# A nanobody interface with glycine cleavage system protein H

The target is glycine cleavage system protein H from Archaea.

Target sequence: MDEDIMEFQIAHNRKYSKEHVWYQEKDDRLHIGISDFLAEDLGEILRVILRQAENEIDEEENMFSIWTSDEKLTFPCPFSGMIEEVNGEVEINPELVNESPYDLGWIMIITPHELDMENLLDADEYVEYLAEL

Starting nanobody, numbered sequentially along the chain: QVQLQESGGGLVQAGGSLRLSCAASGTTISTYAMGWYRQAPGKERELVAGIFTDGKTPYADSVKSRFTISRDNAKNTVYLQMNSLKPEDTAVYYCAADSVYYPGEEYWGQGTQVTVSS

Here is the predicted structure of the unmutated complex.
């Protein structure tokens, strides 16, 4: 009996990086968060650190960090763009990322200077990637 | 710009106590997430204790009840009180400050050696 089976959901209306960040395009903007897989793998999230909205971000600059009691994870941005919005509710209540990673636990919205999602995985490809881990 | 200087390390017998200090300059620590980390030879650096701007103080399980992190904003200093020390606590201890504004922007001290003899 596998007592440590991790249960997680996959949203099918967005794309994923191999670092478990999801990107959902709406009106030339990208809504950004982490997958339920990562949220479940991390366990209790103690803090989310966010860039301030209305700032430029360059490729490889850090978008956000997520802290647990065991680790700090930092997430570089895969493109350049303008940070339009950040989710202040996850700064106050980081458990929203655990409880609702695809809805209330979104992290930020960025307008990319050039939209290119070629290197991202759709939901089926992401599931296939997770099976190889 | 931001500089962190640890002090208070040294050699101590098992069961003894040490108090580490981390004095900061170039910024005000009250707006940073502060922490103590340690690295033993051949091991990865690990969080020992943190003190967040909202008052949360996470501790590694191995040091709970024995170590206490605190800050004195007037002196711009973070402390780690280490009691009931064990040989397993032997490591270089580092103070770190993490920006609550810029993810991944962090500053580290040079480290202070703590050696616990049996």
């Amino acid at each position: 009996m596998d007592e440590d089976i991790m249960e997680f959901q996959i949203a099918h209306n967005r794309k994923y990086s191999k670092e478990h960040v999801w990107y959902q395009e709406k009106d030339d903007r990208l809504h950004i968060g982490i997958s339920d897989f990562l949220a479940e793998d991390l366990g209790e999230i103690l803090r989310v650190i966010l860039r301030q909205a209305e700032n430029e971000i360059d490729e490889e600059e850090n978008m956000f960090s997520i802290w647990t009691s065991d680790e700090k994870l930092t997430f570089p941005c895969p493109f350049s763009g303008m940070i339009e919005e950040v989710n202040g509710e996850v700064e106050i209540n980081p458990e929203l990322v655990n409880e609702s990673p695809y809805d209330l636990g979104w992290i930020m919205i960025i307008t990319p200077h050039e939209l290119d999602m070629e290197n991202l995985l759709d939901a089926d490809e992401y599931v296939e990637y997770l099976a190889e881990l | 710009q931001v500089q962190l200087q640890e002090s208070g390390g040294g050699l101590v017998q098992a069961g003894g106590s040490l108090r580490l200090s981390c004095a900061a300059s170039g910024t005000t620590i009250s707006t940073y997430a502060m922490g103590w980390y340690r690295q033993a030879p051949g091991k990865e650096r690990e969080l020992v204790a943190g003190i967040f701007t909202d008052g949360k103080t996470p501790y590694a399980d191995s040091v709970k009840s024995r170590f206490t992190i605190s800050r004195d904003n007037a002196k711009n200093t973070v402390y780690l009180q280490m009691n009931s020390l064990k040989p397993e606590d032997t490591a270089v201890y580092y103070c770190a400050a993490d920006s609550v504004y810029y993810p991944g922007e962090e500053y580290w001290g040079q480290g202070t050696q703590v050696t616990v003899s049996s």

All structures and binding changes described here are computational predictions, not laboratory measurements.

## CDR3 and the aromatic residue of CDR2

Round 1 tests P103M, and the modeled complex suggests that it loosens binding relative to the starting design, which serves as the first reference. P103, in the binder's CDR3, lies against target residues I49, L50, R51, M63, F64 and S65, and its backbone forms a hydrogen bond with target N62. With methionine, the binder cannot be placed reliably, so the new contacts are unknown. Proline is compact and restricts the backbone, and a long, flexible side chain plausibly sacrifices both the fit and the loop shape.

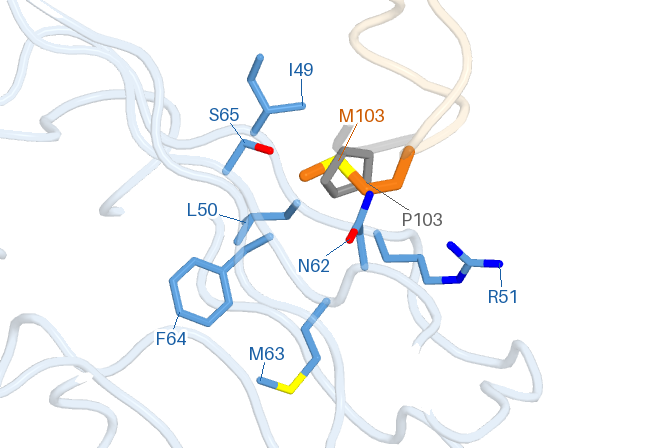
P103M near target I49, L50, R51 and N62 to S65, with the old side chain in gray, the new one in orange and target residues in blue. Each close-up shows one of several predicted models, with close polar atoms joined by dashes; only those that persist from model to model count as bonds in the text.

In round 2, F52V/V100A probably leaves the binder attached less tightly than the reference. The binder's F52, in CDR2, rests on target L46, R47 and W67, while its V100, in CDR3, only grazes target R47, I49 and L50. The variant has no dependable binding geometry. Losing a broad aromatic surface seems the likelier cost, but both replacements remove bulk and their effects cannot be separated.

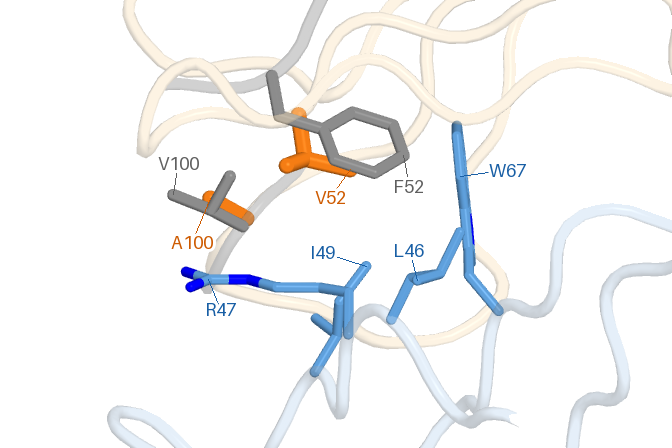
F52V/V100A with target L46, R47, I49 and W67.

Round 3 introduces Y102R/G104S, which is predicted to leave the binder's hold looser. Both CDR3 residues make only slight contact in the reference, Y102 with target R51 and G104 with target N62, S65 and T74. The variant's placement is uncertain. An arginine could be repelled by target R51, and serine could crowd a spot suited to glycine, though neither explanation is tested separately.

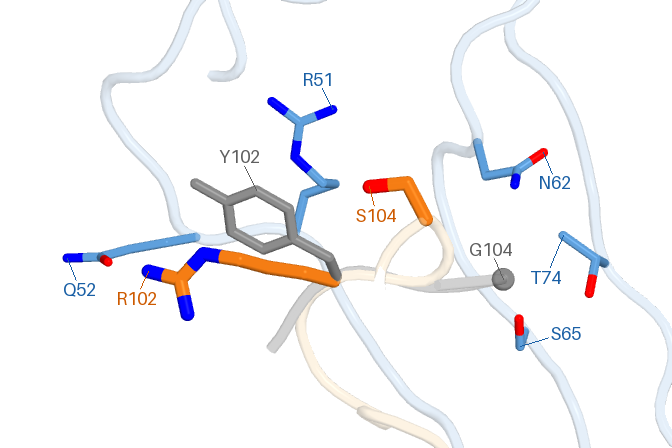
Y102R/G104S laid onto the reference pose, with target R51, Q52, N62, S65 and T74.

In round 4, F52I/Y101W is expected to render the binder less potent at binding the target. Isoleucine removes the ring that covers target L46, R47 and W67, and tryptophan enlarges the CDR3 side chain that lies against target Q52. No trustworthy complex emerges. Isoleucine preserves hydrophobicity but not the flat shape of phenylalanine, which may matter here, although the tryptophan could equally be responsible.

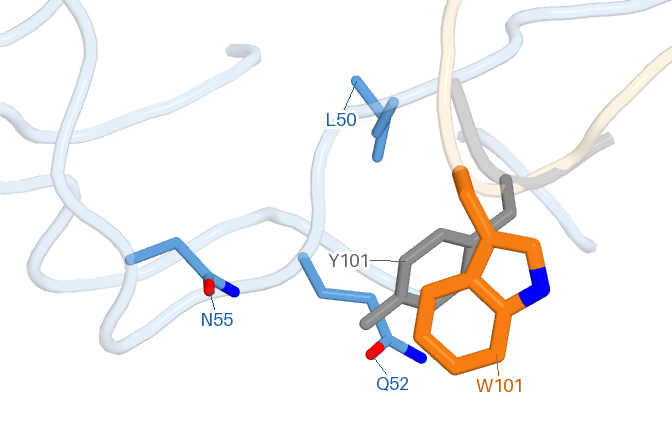
Y101W with target L50, Q52 and N55.

Round 5 combines F52L/D98W, and the modeling again suggests looser binding. The binder's D98, in CDR3, lies against target W67 and forms a salt bridge with target K72. Tryptophan cannot supply that charge pairing, and leucine at position 52 offers target L46, R47 and W67 no aromatic face. Either loss could explain why the variant finds no well-defined position on the target.

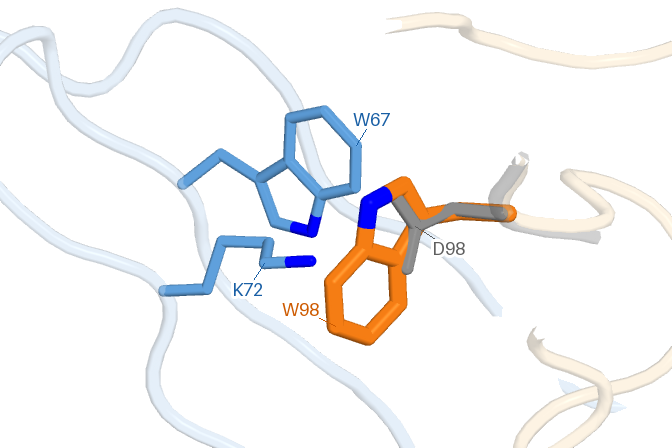
D98W laid onto the reference pose, with target W67 and K72.

In round 6, G104N alone probably leaves the binder holding the target less tightly. The glycine only brushes target N62, S65 and T74, yet with asparagine the binding geometry becomes unreliable. Sparse contact evidently does not make a position free to vary. Glycine may allow a backbone turn, or a close approach to the target strand, that a side chain obstructs.

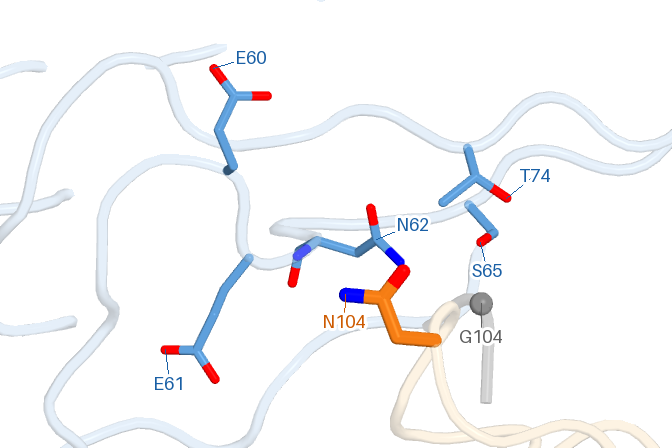
G104N laid onto the reference pose, with target E60, E61, N62, S65 and T74.

## Around target R47 and the adjoining strand

Round 7 tests Y59L/V100N, which is predicted to make the binder's hold tighter, and the variant becomes the reference. Where the binder's V100 merely grazed target R47, I49 and L50, N100 forms a hydrogen bond with R47. In CDR2, Y59 had no consistent target contact, and L59 lightly touches target S69. The binder's framework residue L47 also gains contact with target D70.

The amide oxygen of asparagine is a natural partner for arginine, making the new bond an attractive explanation. However, the replacements arrive together and the added framework contact hints at a wider adjustment, so neither can take sole credit.

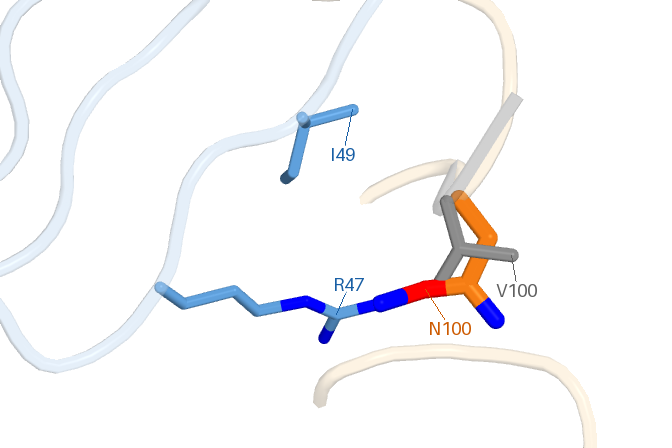
V100N with target R47 and I49.

In round 8, F52T/G104Q is expected to render the binder far less potent at binding than the new reference. In that reference, the binder's F52 still covers target L46, R47 and W67, and the backbone of its G104 forms a hydrogen bond with target S65. The variant cannot be positioned with any certainty. Small, polar threonine would leave much of the aromatic contact unfilled, while glutamine may disturb the backbone's approach to S65.

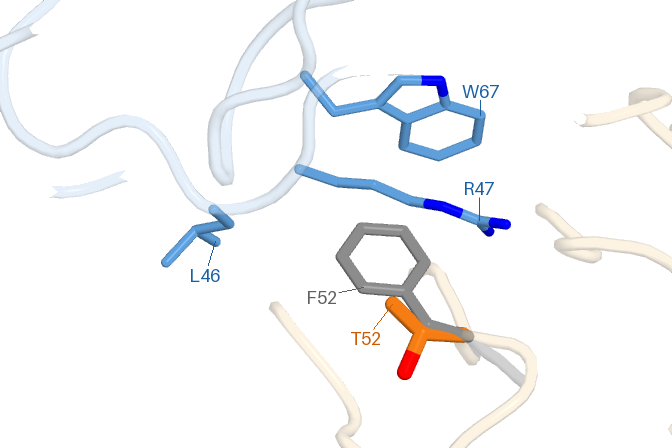
F52T laid onto the reference pose, with target L46, R47 and W67.

For round 9, the modeled complex suggests that Y101D leaves binding essentially unchanged, and the reference is retained. The binder's tyrosine lay against target Q52, whereas aspartate makes only glancing contact with target I49, L50, R51 and Q52. The ring therefore appears dispensable. Attraction to target R51 might offset the lost packing, but no salt bridge is seen.

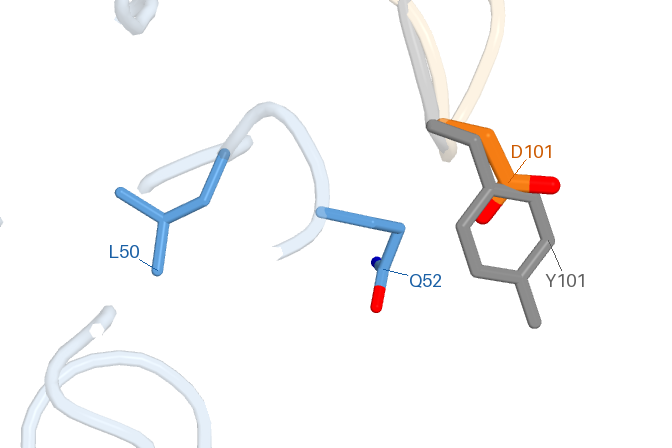
Y101D with target L50 and Q52.

In round 10, N100F/P103I probably leaves the binder attached far less tightly. Phenylalanine cannot reproduce the hydrogen bond from the binder's N100 to target R47. Isoleucine puts a branched side chain where the proline ring fitted against target I49 to R51 and M63 to S65. The resulting complex is too uncertain to interpret, and either change could be damaging.

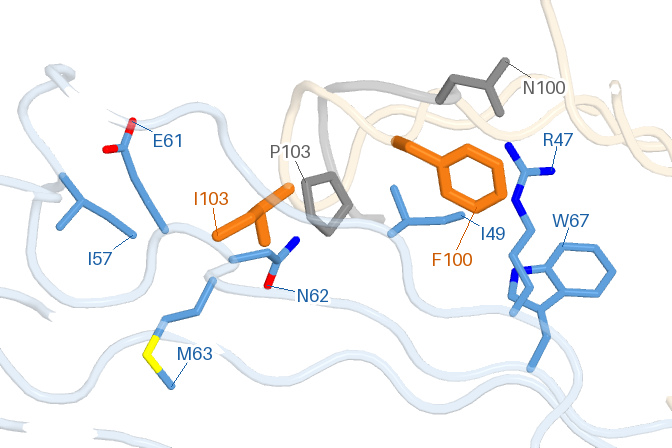
N100F/P103I laid onto the reference pose, with target R47, I49, I57, E61, N62, M63 and W67.

## The CDR2 patch and the CDR3 proline

Round 11 tests F52I/P58T, which is predicted to leave the binder's hold much looser. These CDR2 residues share target L46, with F52 also reaching target R47 and W67, and P58 reaching target S69. No credible arrangement is found once both rings are gone, which suggests that this patch depends on their shapes. Every replacement of F52 so far accompanies a predicted loss, though always alongside a second change.

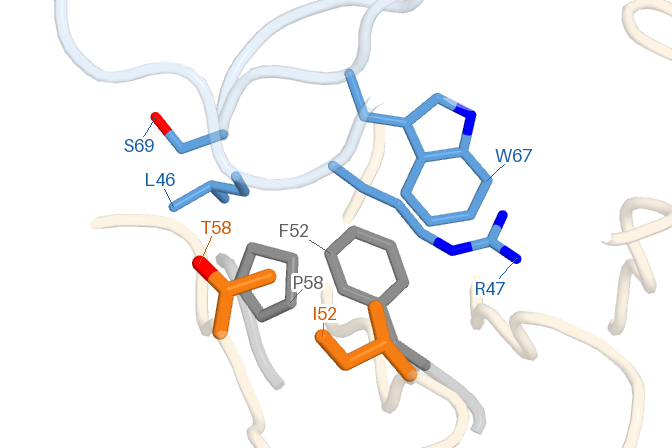
F52I/P58T with target L46, R47, W67 and S69.

In round 12, P103L alone is expected to render the binder far less potent at binding. The proline's packing across target I49 to R51 and M63 to S65, with its backbone bond to target N62, gives way to an unresolved placement. Together with methionine and isoleucine, this result argues that hydrophobicity is insufficient. The site seems to require proline's compact ring, its backbone constraint, or both.

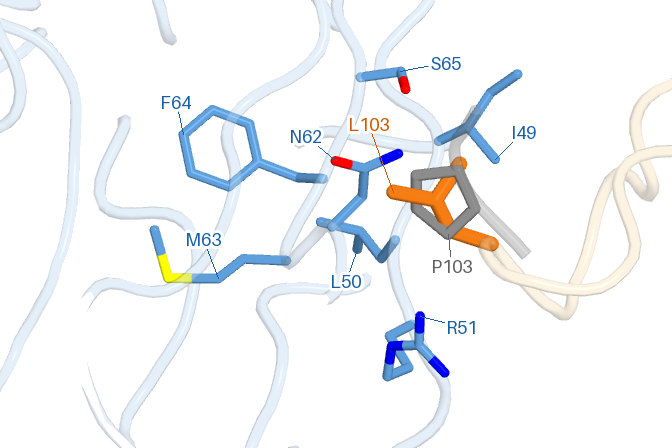
P103L with target I49, L50, R51 and N62 to S65.

## CDR3 near target S65, W67 and K72

Round 13 combines Y101D/E106D, and the modeled complex suggests tighter binding, so this variant becomes the reference. The binder's D101 trades the tyrosine's packing on target Q52 for light contact with target R51 and Q52. D106, also in CDR3, keeps the salt bridge that glutamate made with target K72. Elsewhere, the binder's D98 gains packing on target I49 and a hydrogen bond to target W67, and its CDR1 residue A33 meets target R47. The binder's P103 loses contact with target M63.

Because Y101D alone made no clear difference on the same reference, the gain points to E106D or to the pair acting together. A shorter acid holding the same lysine may reseat CDR3 and bring D98 into a better position.

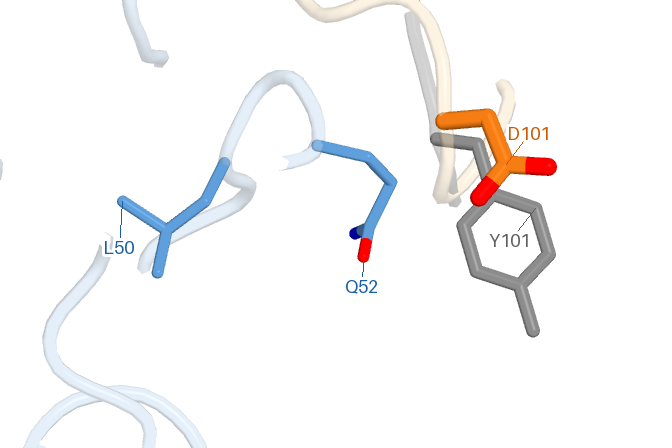
Y101D with target L50 and Q52.

In round 14, T53I/G104L probably leaves the binder attached far less tightly. The binder's T53, in CDR2, forms a hydrogen bond with target R47 in the starting design but only skims it in this reference. Its G104 still makes the backbone bond to target S65. The variant lacks a reliable binding mode. Leucine fits the pattern of serine, asparagine and glutamine, in which any side chain tried at position 104 accompanies a predicted loss, although T53I may also contribute.

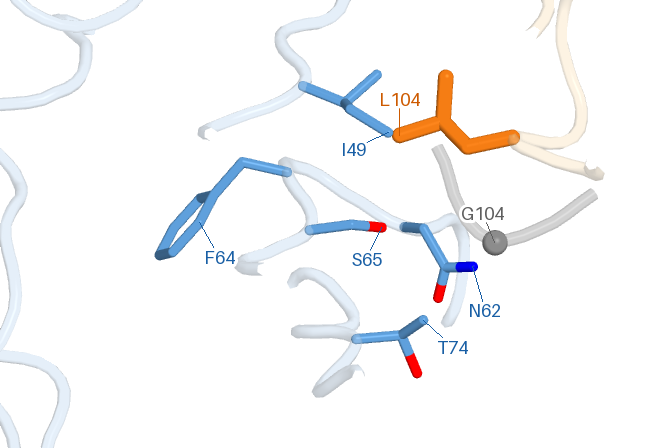
G104L with target I49, N62, F64, S65 and T74.

Round 15 tests D98E, which is predicted to make the binder's hold tighter, and the replacement is kept. Like aspartate, the binder's E98 lies against target I49 and K72, forms a hydrogen bond with target W67 and makes the salt bridge with K72. It also adds a hydrogen bond to target S65. Meanwhile, the binder's A33 loses contact with target R47, and its G104 loses the backbone bond to S65. The extra methylene plausibly lets one carboxylate reach S65 without giving up its other partners, outweighing those losses.

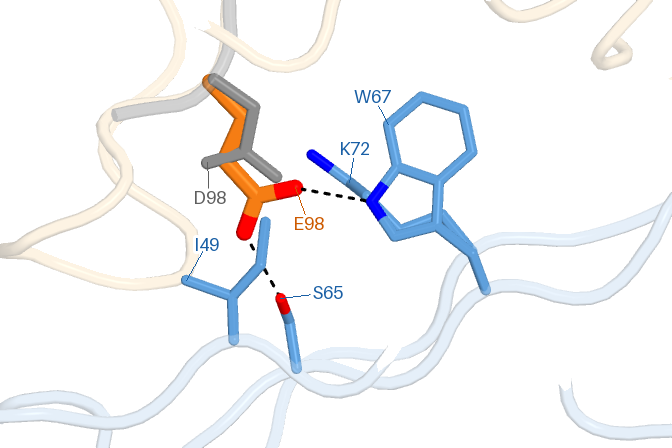
D98E with target I49, S65, W67 and K72.

## The interface as a whole

The best design is that of round 15, which carries Y59L/D98E/V100N/Y101D/E106D and is predicted to bind far more tightly than the start, with a confidently modeled interface.

Final sequence: QVQLQESGGGLVQAGGSLRLSCAASGTTISTYAMGWYRQAPGKERELVAGIFTDGKTPLADSVKSRFTISRDNAKNTVYLQMNSLKPEDTAVYYCAAESNDYPGEDYWGQGTQVTVSS

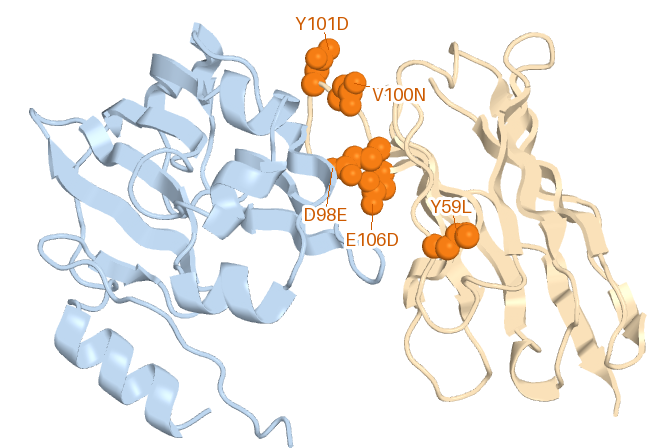
The final complex, with the target in pale blue, the binder in pale orange and the side chains that differ from the start as orange spheres.

The predictions favor a binder that pairs shaped, nonpolar contacts with well-placed acids. Target K72 calls for negative charge, best supplied here by glutamate at binder position 98, which also bonds to target S65 and W67, and aspartate at 106. Target R47 appears to suit a small hydrogen-bond acceptor such as asparagine at 100. Binder position 101 is more permissive, accepting either tyrosine or aspartate.

The favored packing comes from the binder's F52 over target L46, R47 and W67, supported by P58 on target L46 and S69, A33 on target W67, and framework L47 on target W67, D70 and E71. The binder's D61 makes a backbone hydrogen bond with target D70 but also brings like charges together, an untested possible liability. In CDR3, Y102 rests on target R51, P103 fits between the target segments I49 to R51 and N62 to S65, and position 104 is best left as glycine.

The clearest changes to avoid, according to the predictions, are larger hydrophobic residues at binder position 103 and a side chain at 104. Evidence from paired replacements also weighs against removing the aromatic ring at 52 and against putting bulky aromatics in place of the polar residues at 98 and 100.